The target is a bacterial protein annotated as containing a cysteinyl-tRNA ligase anticodon binding domain, and the sequence may cover just one domain. The binder is a 122-residue nanobody.

Target sequence: MGQVLGLLPADYAELEEKGGGDLDALMQILIDIRNKLRKEKQFALADEIRDRLKQAGIELKDTPQGTEWKLV

Starting nanobody: QVQLVESGGGSAQPGGSLRLSCAVSGSLSNVIAYGWFRQAPGKQRELVARIYVNTGVTNYADSVKGRFTISRDNGWNTVYLQSNSLKPEDSAVYYCNVYKMGPGPGSDYNYWGQGTQVTVSS

Backbone model:
Amino acid sequence: MGQVLGLLPADYAELEEKGGGDLDALMQILIDIRNKLRKEKQFALADEIRDRLKQAGIELKDTPQGTEWKLV
Amino acid sequence: QVQLVESGGGSAQPGGSLRLSCAVSGSLSNVIAYGWFRQAPGKQRELVARIYVNTGVTNYADSVKGRFTISRDNGWNTVYLQSNSLKPEDSAVYYCNVYKMGPGPGSDYNYWGQGTQVTVSS
């Protein structure tokens, strides 16, 4: 009873393919909030977003064209 | 260019204290935060403590909360780490860090000192 229902291997592959769409939308929300926090000079909170994303396996890369992200 | 020089490291007994200092000089406009990091042999460098310039907010690694205190002088020329209740697992090279805003996204700078050794006997 303690097992977590997990995705089948094919579900993971499909999620990874489509994660660019659905996950992209979620990541854009987080990036927009983080950008707003940095503009308001709330650096500690902005850094917490980056740090917690890194702990969750998502790395942010700030570029002059915007913040990109990738699974790590 | 930012220059950072750590001092105050050395040997301590378990339960002892050390006060680390970091002399900070150079181009210090747009500093976001000052910090202390540490690296033990075979481990990655990890955050110990950070203080944000504009708010004074501090952040600590869970392993040092309640034992370590980051502080600074009025001019931000020296940043300190008061390290109390030292444990053998606190043994590491401690690095001072300046986290500085760059001209745009993705251009922030991190500057590091050469480090000071802290050794707590087991």

The site lies largely on helices bearing target R38, F43, A44 and D47. Initially, nanobody I32, Y52 and M101 lie against F43, and Y52 also meets A44 and hydrogen-bonds to D47. Nanobody N54 hydrogen-bonds to the target's K41 backbone, while Y99 and D108 engage target R38.

All structures and outcomes here come from prediction rather than experiment. Numbering is sequential along each chain, without an antibody scheme. Mutations are always in the nanobody, and each candidate is compared with the parent, the best design so far.

## Candidate 1

What does I32Y + R50Y + Y52R do? The predicted effect is negative, and the nanobody cannot be placed reliably. Its I32 in CDR1 and Y52 in CDR2 both covered target F43, so disturbing that hydrophobic patch may be responsible.

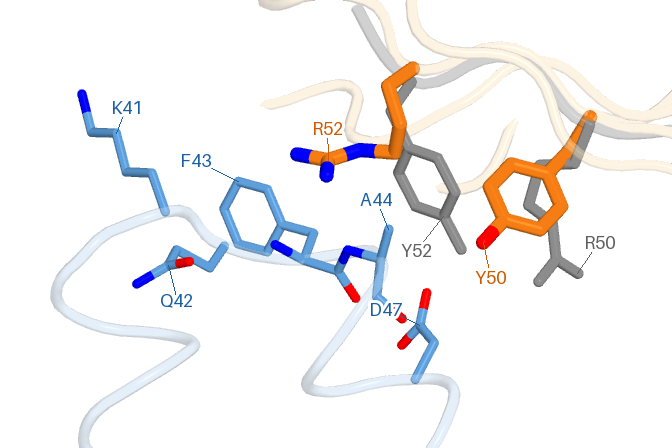
Y52R and R50Y laid onto the parent's pose near target F43, A44 and D47, with old side chains gray, new ones orange and target residues blue. Throughout, dashed lines are the polar contacts of just the one model drawn; the description keeps to bonds found in a majority of the models.

## Candidate 2

How does Y99K + G106S + S107H, all in CDR3, fare? The predicted effect is strongly positive, and this becomes the parent. The pose shifts. K99 trades a hydrogen bond to target R38 for a salt bridge with target D47, despite R38's nearby positive charge.

Position 106, formerly just grazing the target, now hydrogen-bonds to its N35 and rests on its D62, while H107 gains a seat on target T63 and P64. Nanobody P103 reaches target P64, and P105 meets target N35 and bonds through its backbone to R38. No single mutation can take the credit.

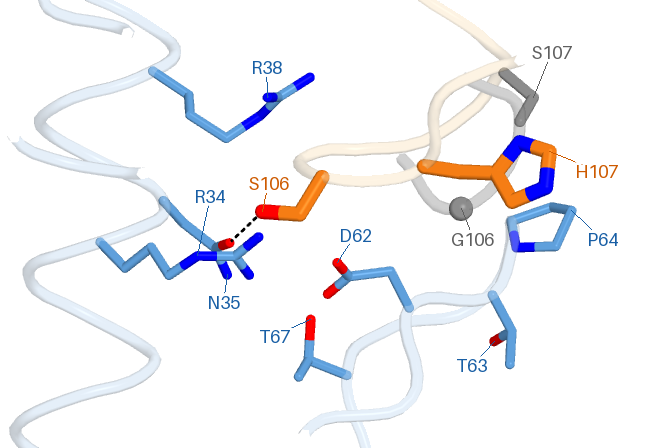
G106S and S107H near target N35, D62, T63 and P64, with the old binder laid onto the new pose.

## Candidate 3

What follows from Y52L + M101L + H107V? A large negative effect is predicted, with no dependable pose. The replacements are hydrophobic, but may fit target F43, T63 and P64 poorly, and leucine cannot repeat Y52's hydrogen bond to target D47.

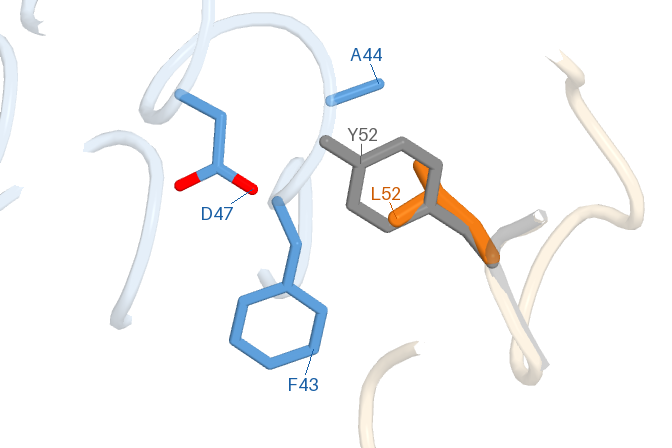
Y52L laid onto the parent's pose beside target F43, A44 and D47.

## Candidate 4

What happens with S106G + H107S? The predicted effect is strongly negative. Both restored residues only skim the target, and nanobody P103 and P105 lose their packing. K99 remains, so it apparently cannot sustain the gain alone.

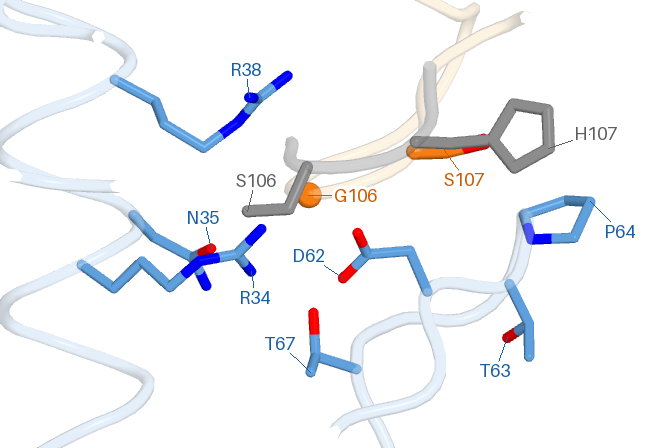
S106G and H107S near target N35, D62, T63 and P64.

## Candidate 5

How about N59F + K99Y + S106R? The predicted effect is sharply negative, leaving the pose uncertain. Nanobody N59 hardly met target A44, so likelier causes are removing the charge paired with target D47 or crowding target N35 and D62 with arginine.

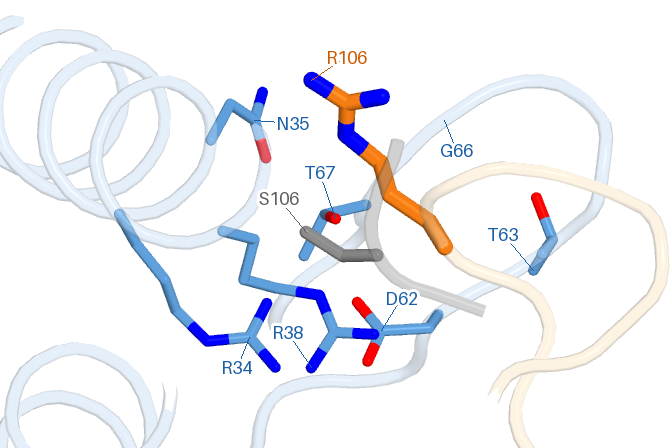
S106R near target N35, R38 and D62.

## Candidate 6

What does K99R + H107Y bring? The predicted effect is positive, making this the new parent. R99 keeps the salt bridge to target D47, though it lies near both R38 and R50 of the target. Y107 covers target T63 and P64 as histidine did. These similar contacts leave the gain unexplained, though a broader ring may pack better.

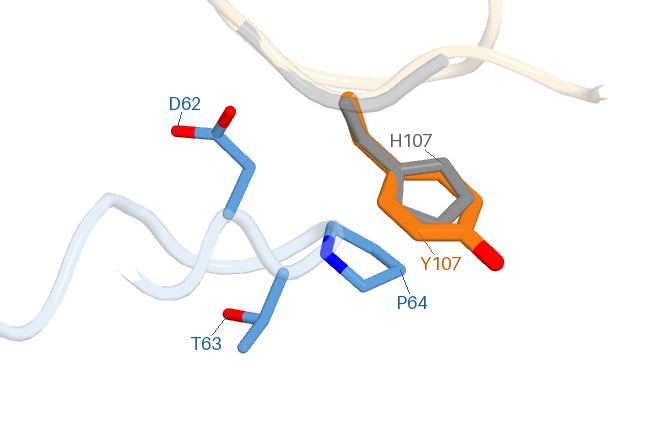
H107Y beside target D62, T63 and P64.

## Candidate 7

Does I32L + R50L + Y107I change the picture? Its predicted effect is strongly negative. L32 still meets target F43, and I107 lies on target D62, T63 and P64. However, the parent's R50 forms a salt bridge with target D47, which leucine loses, and nanobody P103 leaves target P64. New packing of nanobody V57 on target A44 evidently does not compensate.

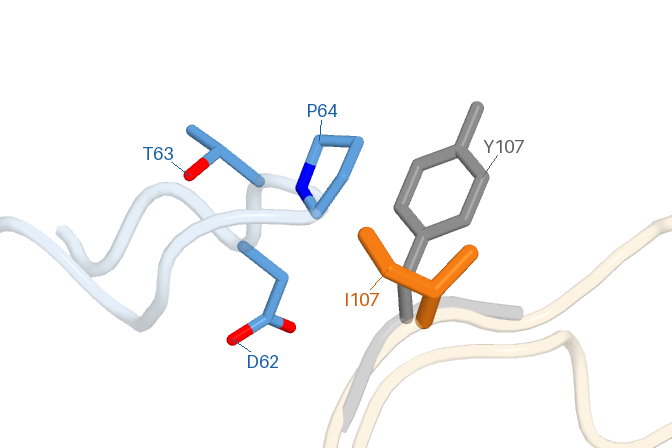
Y107I beside target D62, T63 and P64.

## Candidate 8

What comes of R99E + P105D? A strongly negative effect is predicted. D105 preserves proline's contacts with target N35 and R38. E99 replaces a salt bridge with like charges facing each other at target D47, the likelier problem.

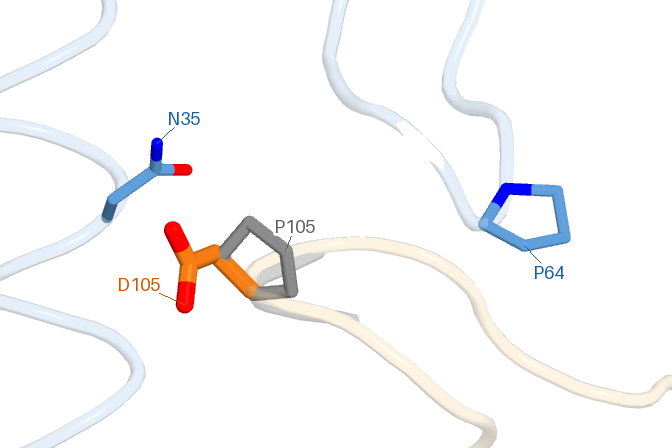
P105D near target N35 and P64.

## Candidate 9

How does P105A + Y107N compare? The predicted effect is negative and large. A105 retains the backbone bond to target R38 but loses target N35. N107 still touches target T63 and P64, while nanobody P103 slips off P64. Removing both rings probably loosens the loop's fit.

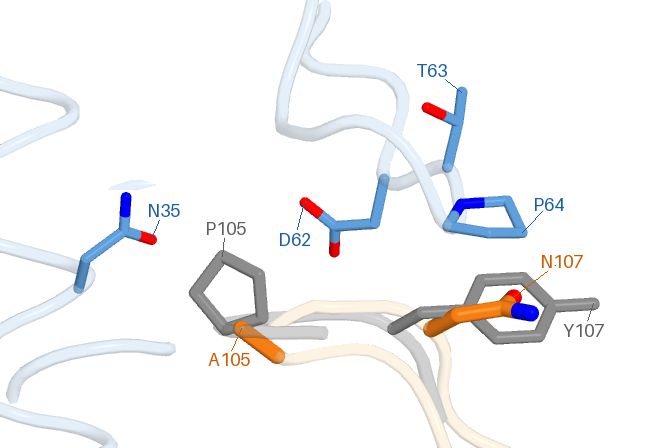
Y107N and P105A near target N35, T63 and P64.

## Candidate 10

What about Y52N + D108I? The predicted effect is heavily negative, and no trustworthy pose emerges. Asparagine offers less surface to target F43 and A44, and isoleucine cannot form a salt bridge with target R38. Either could matter.

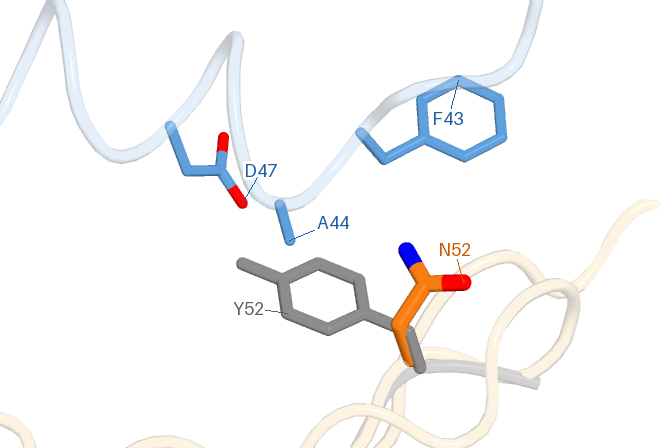
Y52N laid onto the parent's pose by target F43, A44 and D47.

## Candidate 11

Where does R99Y + S106G lead? To a strongly negative predicted effect. Y99 hydrogen-bonds to target R38 instead of pairing with D47, and G106 only brushes target D62. Nanobody P103 and P105 lose their contacts, although V57 gains target A44. Y107 alone appears unable to hold the loop in place.

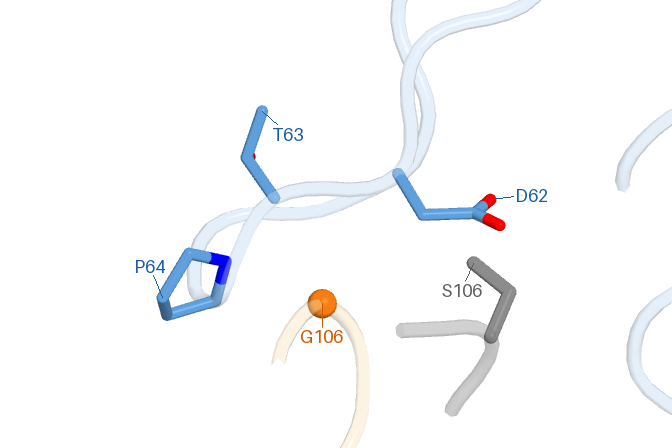
S106G near target D62, T63 and P64, with the old binder laid onto the new pose.

## Candidate 12

What does R50I + Y52S + Y107P produce? The effect is predicted to be strongly negative, with the placement unresolved. Two partners of target D47 disappear together, along with the aromatic rings over target F43 and P64, so the cause cannot be narrowed down.

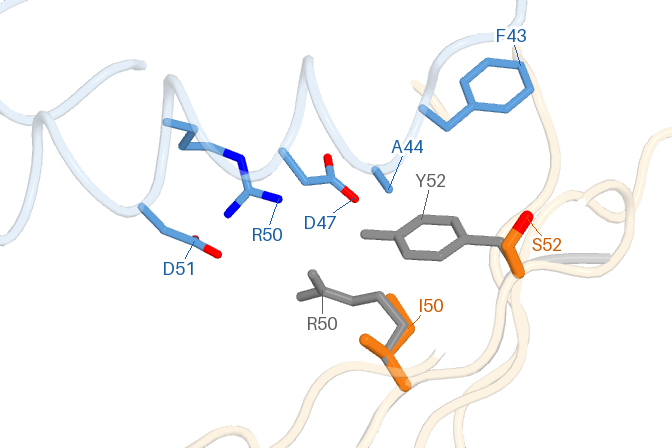
R50I and Y52S laid onto the parent's pose near target F43, D47 and R50.

## Candidate 13

How does R50Y + Y52D + P105Y turn out? Its predicted effect is very negative, without a reliable pose. Target D47 loses an arginine partner and would face an acid, while tyrosine may fit poorly where proline met target N35.

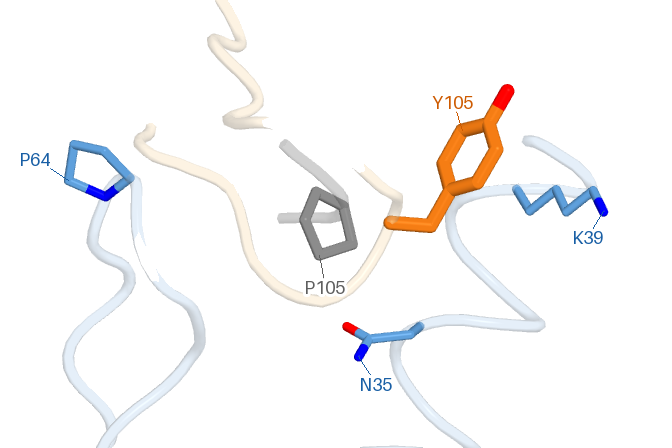
P105Y near target N35, K39 and P64.

## Candidate 14

What is the result of N54H + D108F? A large negative effect is predicted, and the binding position is unclear. Phenylalanine removes the charge paired with target R38, and histidine may not reproduce the hydrogen bond to the target's K41 backbone.

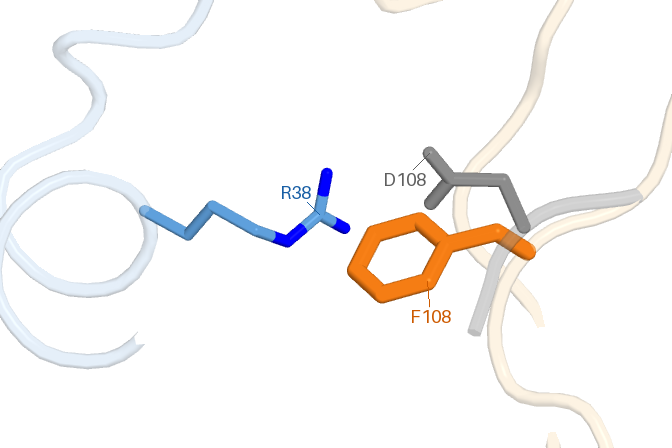
D108F laid onto the parent's pose beside target R38.

## Candidate 15

What does Y52F + R99Y do? The predicted effect is strongly negative, and no convincing pose remains. F52 keeps the ring but lacks the hydroxyl, so both mutations remove bonds to target D47. Candidate 11 retained a pose with Y99, hinting that the hydroxyl matters.

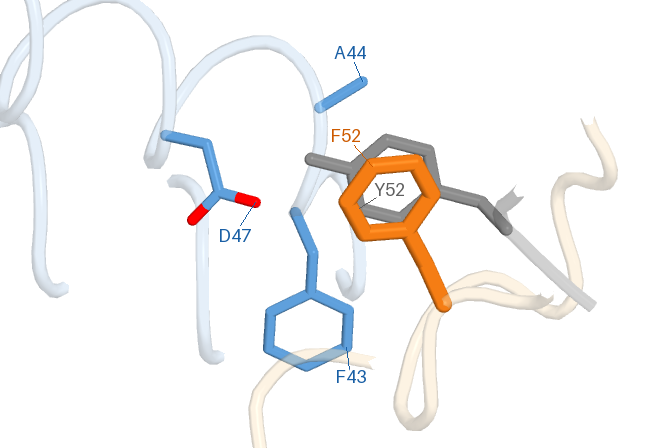
Y52F beside target F43, A44 and D47.

## Candidate 16

How does N54D + D108E fare? The predicted effect is about neutral, and the parent stays. D54 rests against target K41 instead of bonding to its backbone. E108 keeps the salt bridge to target R38 and packs against it, but approaches target D47's negative charge. Nanobody S106 adds a backbone bond to R38. Gains and losses may cancel.

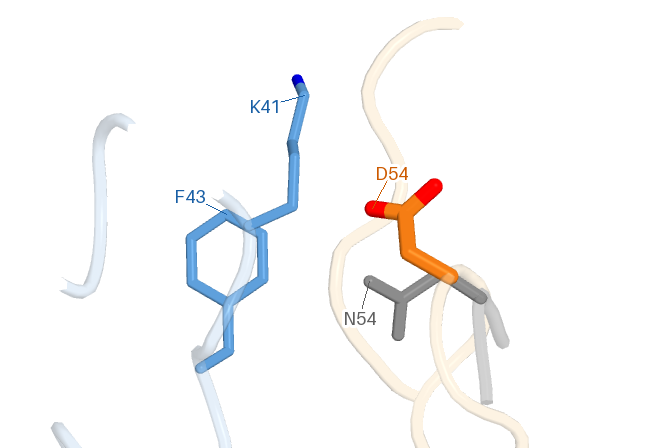
N54D near target K41 and F43.

## Candidate 17

What happens with Y52G + P103L + D108E? The predicted effect is deeply negative, with no credible placement. E108 was tolerated in candidate 16, so suspicion falls on stripping the ring from target F43 and replacing the proline against target P64.

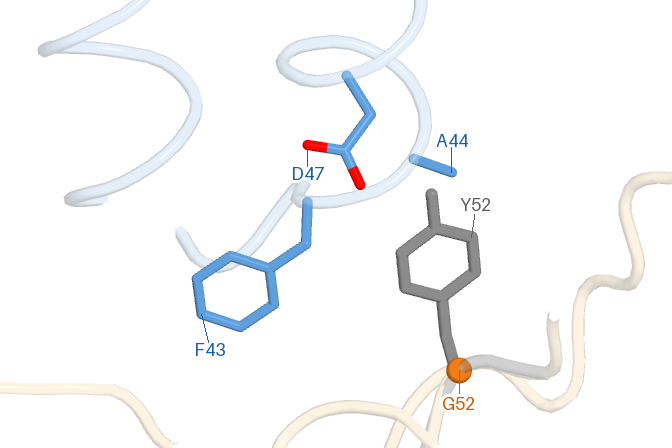
Y52G laid onto the parent's pose near target F43, A44 and D47.

## Candidate 18

What does I32V + Y107W change? The predicted effect is negative. V32 still touches target F43, and W107 covers target D62 as well as T63 and P64. The contacts do not explain the decline, though valine may be too small or tryptophan too bulky.

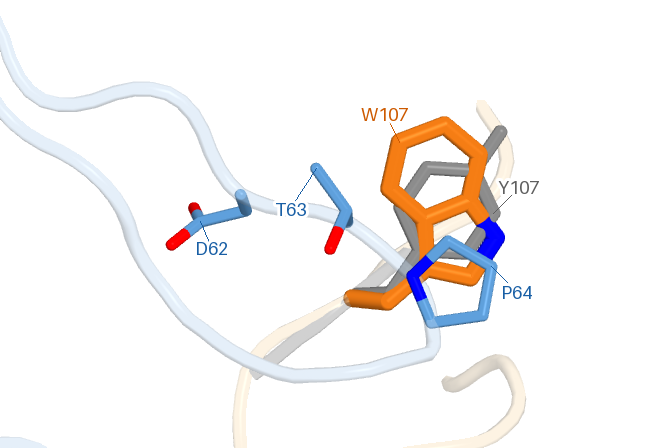
Y107W beside target D62, T63 and P64.

## What this target wants

The best design is candidate 6, carrying Y99R + G106S + S107Y relative to the start. Its predicted effect is strongly positive, and its interface is modelled with confidence.

Final nanobody: QVQLVESGGGSAQPGGSLRLSCAVSGSLSNVIAYGWFRQAPGKQRELVARIYVNTGVTNYADSVKGRFTISRDNGWNTVYLQSNSLKPEDSAVYYCNVRKMGPGPSYDYNYWGQGTQVTVSS

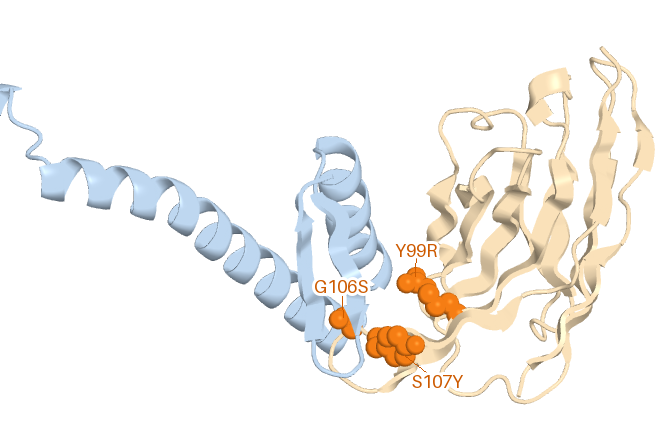
The final complex, with the target pale blue, the binder pale orange and side chains differing from the start as orange spheres.

The predictions favor hydrophobic cover for target F43, supplied by nanobody I32, Y52 and M101. They favor surrounding target D47 with the Y52 hydroxyl and positive side chains at nanobody positions 50 and 99, despite nearby target arginines. Target R38 suits an acid at nanobody position 108, while nanobody N54 bonds to the target's K41 backbone.

In CDR3, the favored arrangement puts prolines at 103 and 105 against target P64 and N35, a small serine at 106 against target D62, and tyrosine at 107 over target T63 and P64.

The predictions argue against replacing nanobody Y52, removing the charges at 50, 99 or 108, putting an acid at 99, or returning 106 to glycine. Because every candidate combines mutations, these preferences for individual positions remain inferences.